Substitutions in a nanobody against a Phytophthora START domain-containing protein

Target sequence: MGPSNDEDWPLPQLLAVGTLEGTLEDVMYGIHTPTAAHVMAKAIVSDDEVVDAQVLQELRGPTIAHPFRFLGLKWLVKSHPPAMGAVVLPRDIVYMEHVGIKSRPDGSKLGHFLIHSVSLSQYPELRRELGLVRARVSSCVLLQQRQGDPSQVDVFMTGRVAAQGRVLDSLALLSTANGLTYF

Starting nanobody: DVQLVESGGGLVQPGGSLRLSCAYSGSDDPIIGADWYRQAPGKERELVAGILFSPDPEADSTNYADSVKGRFTISRDSAKNTVYLQMNSLKPEDTAVYYCNALELDEYGSKTYWGQGTQVTVSS

The predicted pose of the binder on its target:
Amino acid sequence: MGPSNDEDWPLPQLLAVGTLEGTLEDVMYGIHTPTAAHVMAKAIVSDDEVVDAQVLQELRGPTIAHPFRFLGLKWLVKSHPPAMGAVVLPRDIVYMEHVGIKSRPDGSKLGHFLIHSVSLSQYPELRRELGLVRARVSSCVLLQQRQGDPSQVDVFMTGRVAAQGRVLDSLALLSTANGLTYF
Amino acid sequence: DVQLVESGGGLVQPGGSLRLSCAYSGSDDPIIGADWYRQAPGKERELVAGILFSPDPEADSTNYADSVKGRFTISRDSAKNTVYLQMNSLKPEDTAVYYCNALELDEYGSKTYWGQGTQVTVSS
């Protein structure tokens, strides 16, 4: 198989492990953003720097049997506060998002929240037109109810961010870590 | 593996029409869209038209290069796993090898696949 158009990224992979209070379903309810309004509401509550969002296309949505299911394409704009006297241009991302709960062969449930940047000819980079820097993101969050503890959810997450502007690597890593810790 | 077969190219006079086809097969995951590119001799490959599939085919999202708007139409037939490029009012400037590029989306990311190309020649 030849390489995909999604080439290797220049930034190191971030890894985070932790726990969240609640049931797996509680956490999945907080993650689930099937509409632009949900994205913006979550951003306000979590003090995330999201300033615009769109669901570009929903490929699979929630059902009665799978209430947290989402597979689709999204667009998101984040602003950044100035860093040590530098103006940082806002970033946009065009990405696939895959959210849901899978049943494992042993009967346990695994929550997942995956983001991966995609290139779509319909949504080109608009740096010169709008002052937006196209970032590329890959993030995988796995969630599982802690065995023997119905009040704790174990979280494993990894992610990478690449931005082609003049964002310093440390700012890109900080922005990625901040995004990964807000479920 | 995904295979793409372009067809429908050929020689046509200015003002004529051609329809290109891009048939895709062998995908384990959904093909969710396709683009047509073209490359004239000595030039860079350029986007001509793109289509992003919707679960409702009437809601497909399309886009076109400025040079072909109003003359070219991209469409698909999901039953045949085929994307089409209808090219009307052809000009000598449309002479190029036309390539189909299909986008496959799985649960972890995306991949694109290229066909081998089909020659379109517009001349008297």

The site combines target strands, carrying L59, R60, L71, L73, M96, H98 and H116, with a loop that includes V118, L120, S121 and Q122. Residues are numbered sequentially along each chain, without an antibody numbering scheme. All structures and outcomes here are computed rather than measured, and real binding may differ. Each variant is made from the best design so far and compared with it.

1. What happens to affinity when D35H and L52V are introduced into the binder? Prediction: it falls sharply. Originally, D35 in CDR1 hydrogen-bonds to target S121, and L52 in CDR2 rests against target Q57, L73 and L120. The variant has no reliable pose, and this pairing cannot separate the two effects.

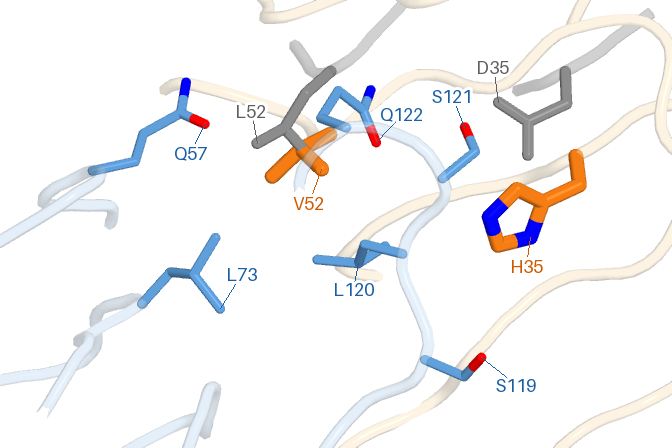
D35H and L52V near target Q57, L73, L120 and S121, with old side chains gray, new ones orange and target residues blue. Dashes in these pictures mark polar contacts in a single prediction; some don't hold up in repeat predictions, and the text doesn't count them.

2. Is binding lost with I32V? Prediction: no, it is preserved. This CDR1 residue leans on target L59 as either isoleucine or valine, so the extra carbon seems dispensable. With no clear gain, I32 stays.

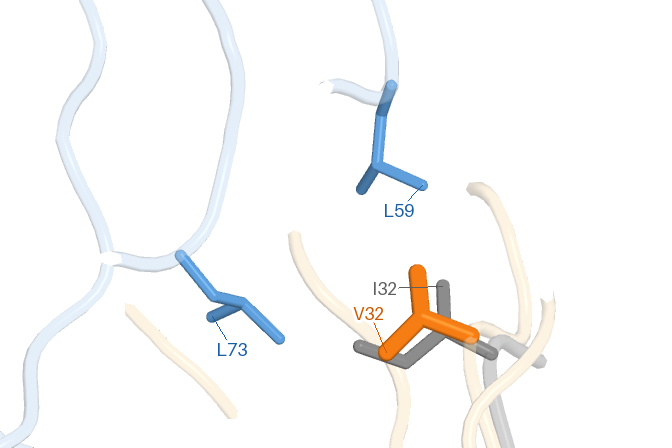
I32V beside target L59 and L73.

3. True or false: A59L in the nanobody weakens binding. Prediction: false; binding barely shifts. Neither side chain at this CDR2 position makes lasting contact with the target, so the added hydrophobic bulk probably finds no partner. A59 stays.

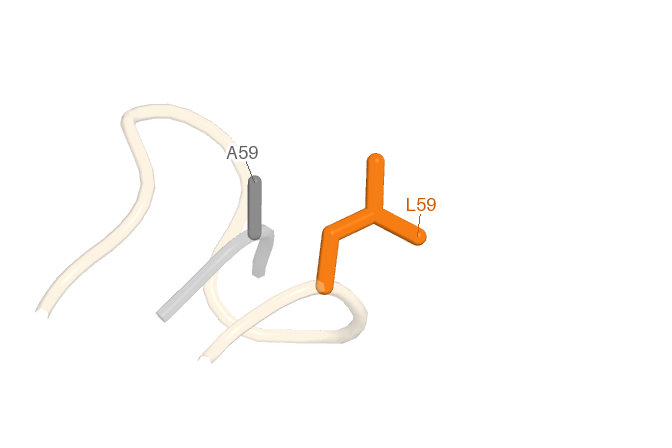
A59L, with no target residue close enough to be drawn.

4. Determine whether binding rises after D35Q. Prediction: no, it falls steeply. Aspartate hydrogen-bonds to target S121, whereas the glutamine variant cannot be placed reliably. Glutamine can form hydrogen bonds too, but it is longer and uncharged, which suggests that reach, charge or both matter.

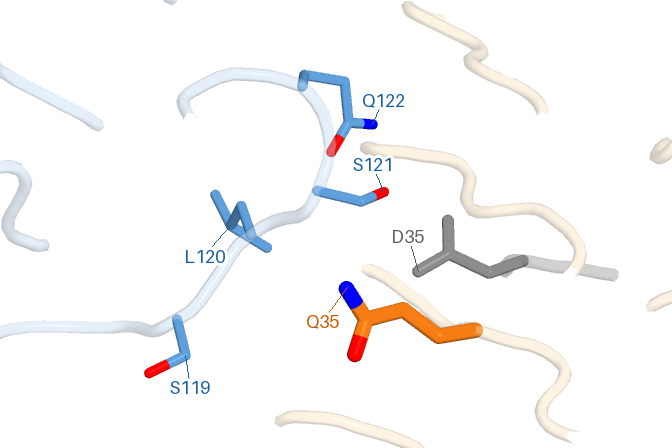
D35Q beside target S119, L120, S121 and Q122.

5. Is complex formation favoured or disfavoured by D35E with L105F? Prediction: strongly disfavoured. Glutamate keeps the charge of the residue bonded to target S121 but lengthens it, while phenylalanine enlarges the CDR3 residue lying against target M96. No dependable pose emerges, and either change could be responsible.

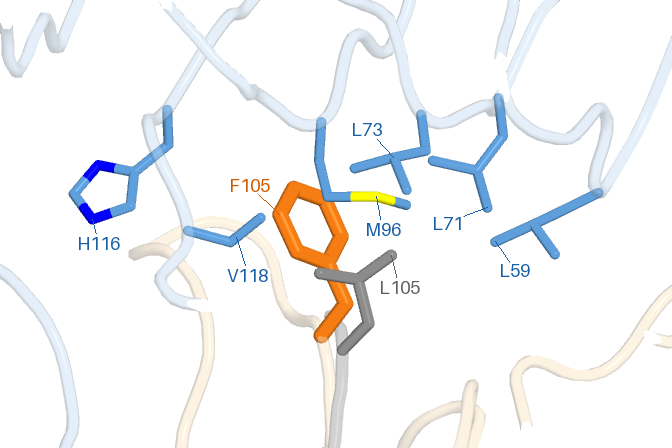
L105F among target L59, L71, L73 and M96.

6. How does affinity respond to L103Y? Prediction: it falls. L103 in CDR3 only grazes target L120, yet tyrosine leaves the pose uncertain. So light a contact does not explain the loss; the ring may be hard to accommodate.

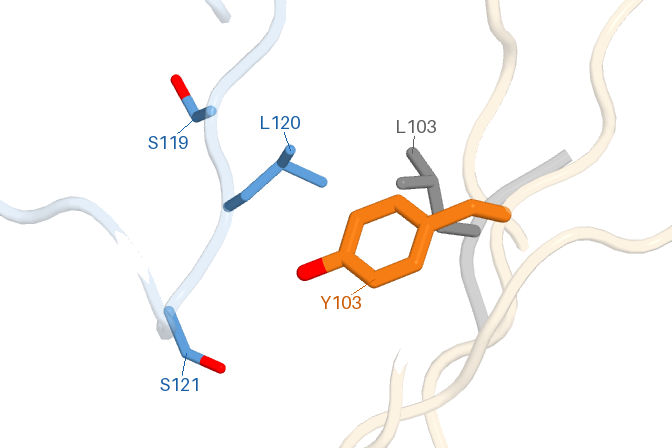
L103Y near target S119, L120 and S121.

7. Is binding lost with S110G? Prediction: yes, it declines. S110 in CDR3 brushes target H116, S117 and V118, and the glycine variant has no trustworthy placement. Glycine gives the backbone more freedom, which may loosen the loop.

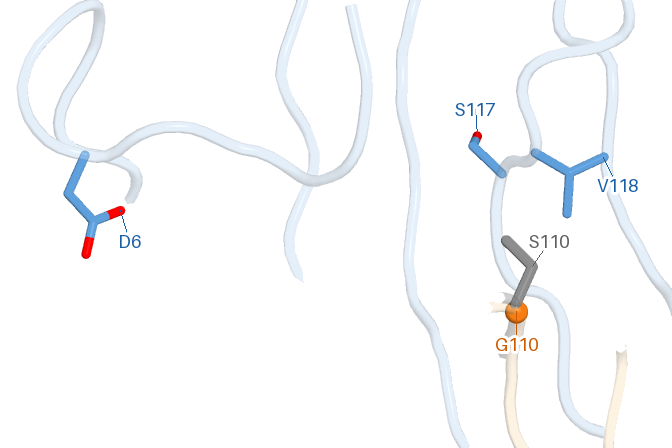
S110G near target D6, S117 and V118.

8. True or false: S54G makes the nanobody a weaker binder. Prediction: false; binding hardly moves. Serine and glycine at this CDR2 position both just skim target Q57. Binder S110 settles against target V118, but with no clear overall benefit, so S54 stays.

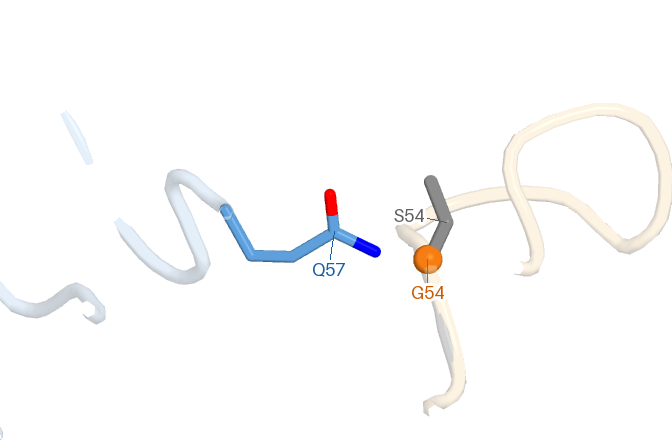
S54G beside target Q57.

9. Determine whether binding rises after L52R. Prediction: no, it drops sharply. Leucine nestles against target Q57, L73 and L120, while arginine yields no convincing pose. A long, charged side chain probably suits those target leucines poorly.

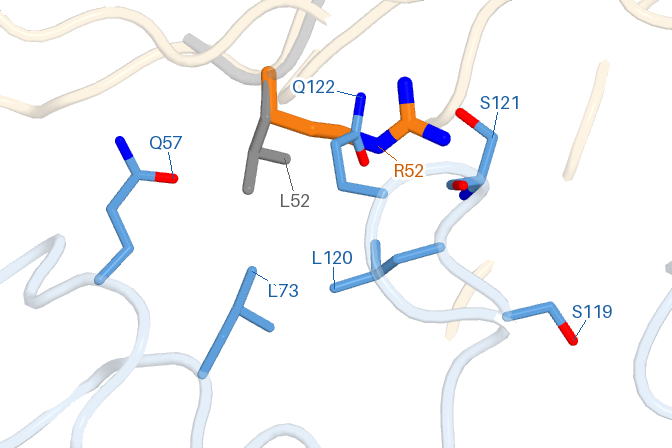
L52R, laid onto the earlier design's pose, near target Q57, L73 and L120.

10. Is complex formation favoured or disfavoured by P55T? Prediction: neither; it is essentially unaffected. Threonine retains this CDR2 position's contact with target L59, so proline's ring appears unnecessary here. Nothing is clearly gained, and P55 stays.

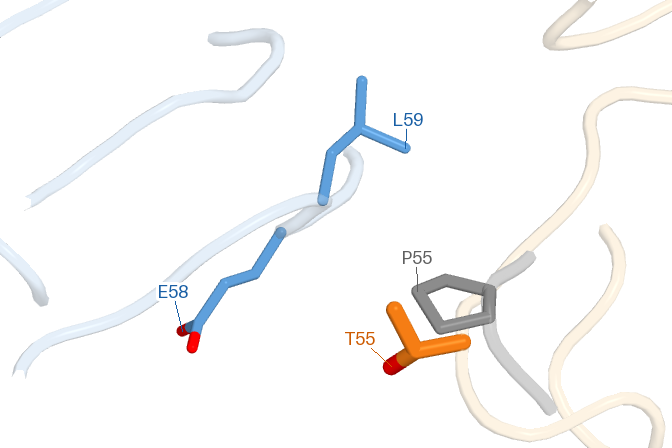
P55T beside target E58 and L59.

11. What happens to affinity when L105R is introduced? Prediction: it falls steeply. Leucine lies against target M96, and with arginine the pose becomes unreliable. Burying a charge on this largely nonpolar patch is a likely cost.

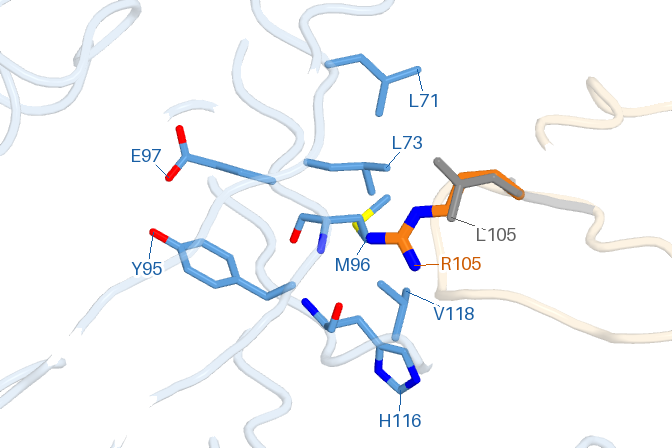
L105R, laid onto the earlier design's pose, near target L71, L73 and M96.

12. Is binding lost with L52V alone? Prediction: yes, it declines sharply. Valine is hydrophobic but shorter, and may fail to reach target Q57, L73 and L120 as leucine does. No credible pose remains. This substitution alone could therefore account for the first variant's loss.

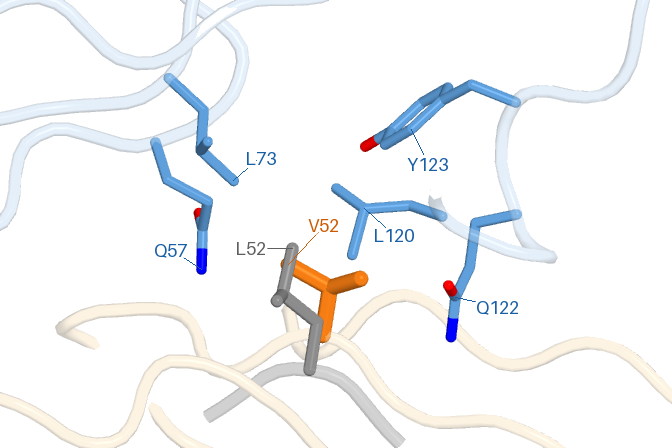
L52V near target Q57, L73 and L120.

13. True or false: L103V weakens binding. Prediction: true, it becomes weaker. The faint contact with target L120 gives way to an uncertain pose. Since both larger and smaller replacements do worse, leucine's shape may help support CDR3, though the contacts do not show this.

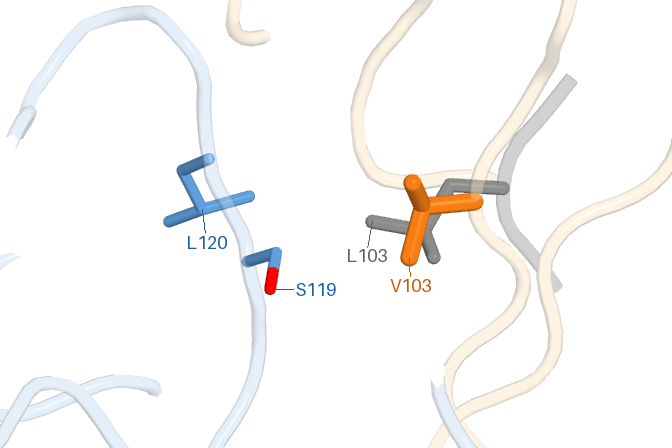
L103V near target S119 and L120.

14. Determine whether binding rises after E107D. Prediction: yes, it rises. In CDR3, glutamate rests on target H98 and forms a salt bridge with target K102. Aspartate pairs with target R60 instead, keeps the H98 contact and adds a backbone hydrogen bond to that residue. Binder L105 gains contact with target L73, while binder L52 loses its hold on target Q57. The shorter acid may let the loop sit closer. This becomes the best design so far.

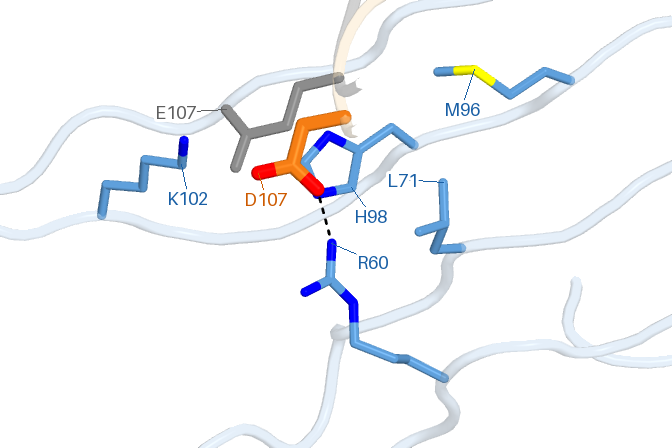
E107D among target R60, H98 and K102.

15. Is complex formation favoured or disfavoured by L52V with Y108V? Prediction: strongly disfavoured. Beforehand, L52 sits against target L73 and L120, and Y108 in CDR3 only brushes target M96, L114 and H116. The variant cannot be placed with confidence. L52V was already damaging alone, so little is learned about Y108V.

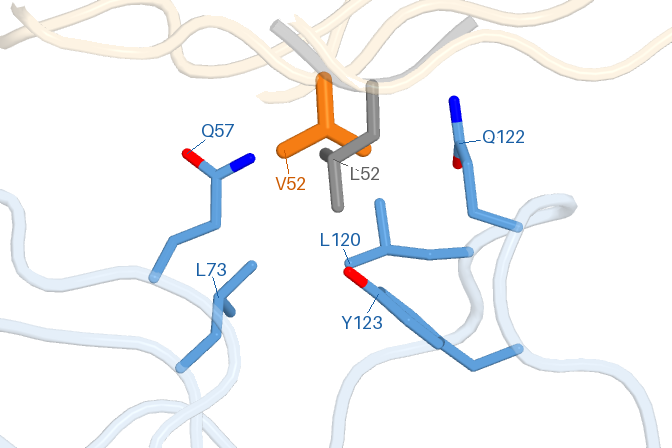
L52V near target L73, L120 and Q122.

16. What happens to affinity when S110P is introduced? Prediction: it rises. Serine barely reaches target V118, whereas proline presses against both H116 and V118, and binder L103 now meets V118 too. Proline adds nonpolar surface and restricts the backbone; given the loss with glycine, a firmer loop plausibly helps. S110P is carried forward alongside E107D.

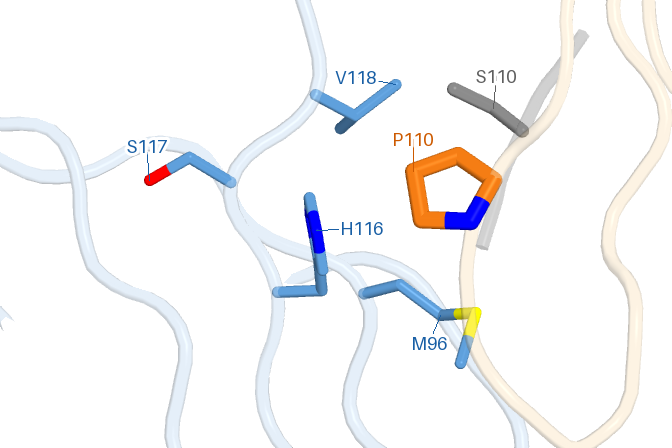
S110P beside target H116, S117 and V118.

17. Is binding lost with G50H and G109S? Prediction: yes, it declines steeply. G50 in CDR2 lightly touches target S121 and Q122, as G109 in CDR3 does target M96 and L114. With side chains added, no reliable pose is found. Crowding or backbone strain at either position could be the cause.

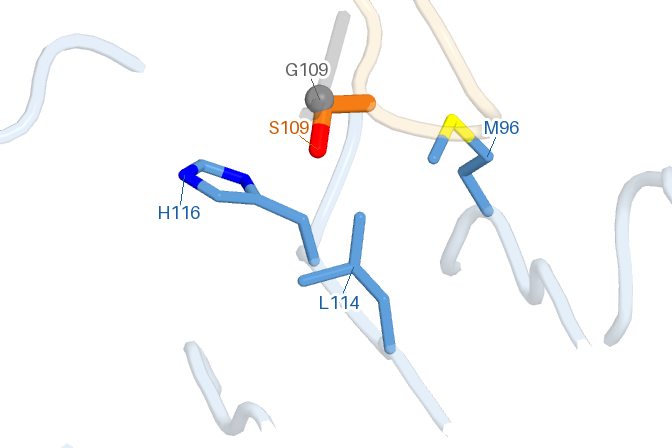
G109S, laid onto the earlier design's pose, near target M96, L114 and H116.

18. True or false: L105I with D106T weakens binding. Prediction: false, it becomes stronger. Leucine at this stage contacts target L59, L73 and M96; isoleucine keeps L59 and M96 and trades L73 for L71. Its CDR3 neighbour 106 loses a negative charge but still only grazes target M96. A better hydrophobic fit or the removed charge might help, and neither is tested alone. Both substitutions are kept.

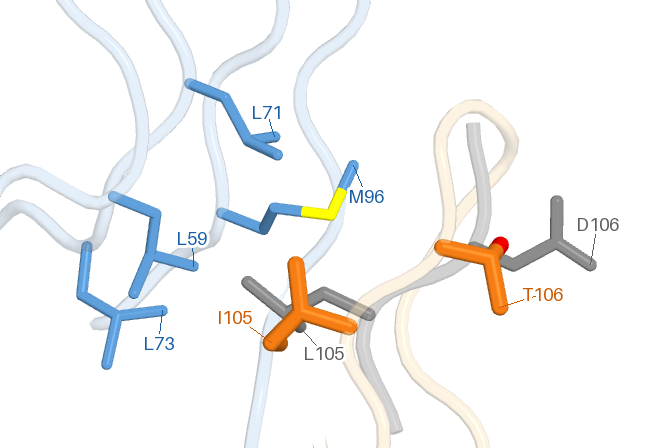
L105I and D106T near target L59, L71, L73 and M96.

The best design overall carries L105I, D106T, E107D and S110P, all in CDR3. It is predicted to bind far better than the starting nanobody, with a confidently modelled interface.

Final nanobody: DVQLVESGGGLVQPGGSLRLSCAYSGSDDPIIGADWYRQAPGKERELVAGILFSPDPEADSTNYADSVKGRFTISRDSAKNTVYLQMNSLKPEDTAVYYCNALEITDYGPKTYWGQGTQVTVSS

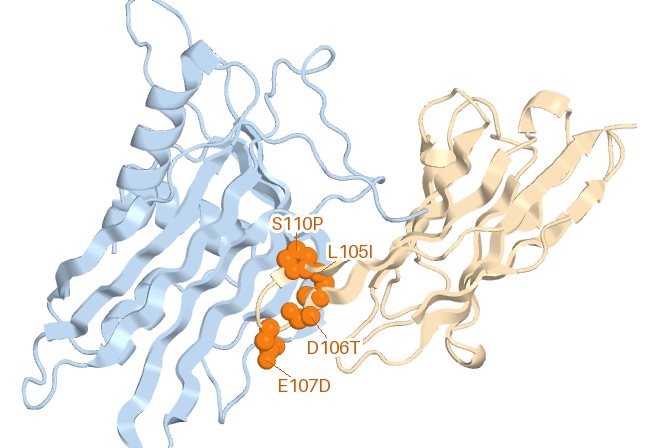
The whole final complex, with the target pale blue, the binder pale orange and side chains that differ from the start as orange spheres.

For this target, the predictions favour aliphatic side chains on the nonpolar strand surface: binder I32 against target L59 and L73, I105 against target L59, L71 and M96, and leucine retained at binder position 52. Target S121 is held by hydrogen bonds from binder D35 and N63, the latter also bonding to target Q122. Further contacts, never varied here, join binder L47 to target S121, binder F53 to target Q57 and binder W114 to target P3.

In CDR3, the predictions favour a short acid at 107 for target R60 and H98, proline at 110 for target H116 and V118, and leucine at 103, also for V118. They argue against arginine at binder positions 52 or 105, valine at 52, tyrosine or valine at 103, glycine at 110 and replacing D35. G50 and G109 are safest left alone, though they were only changed together. Binder positions 32, 54, 55 and 59 tolerate the substitutions tried, without a predicted gain.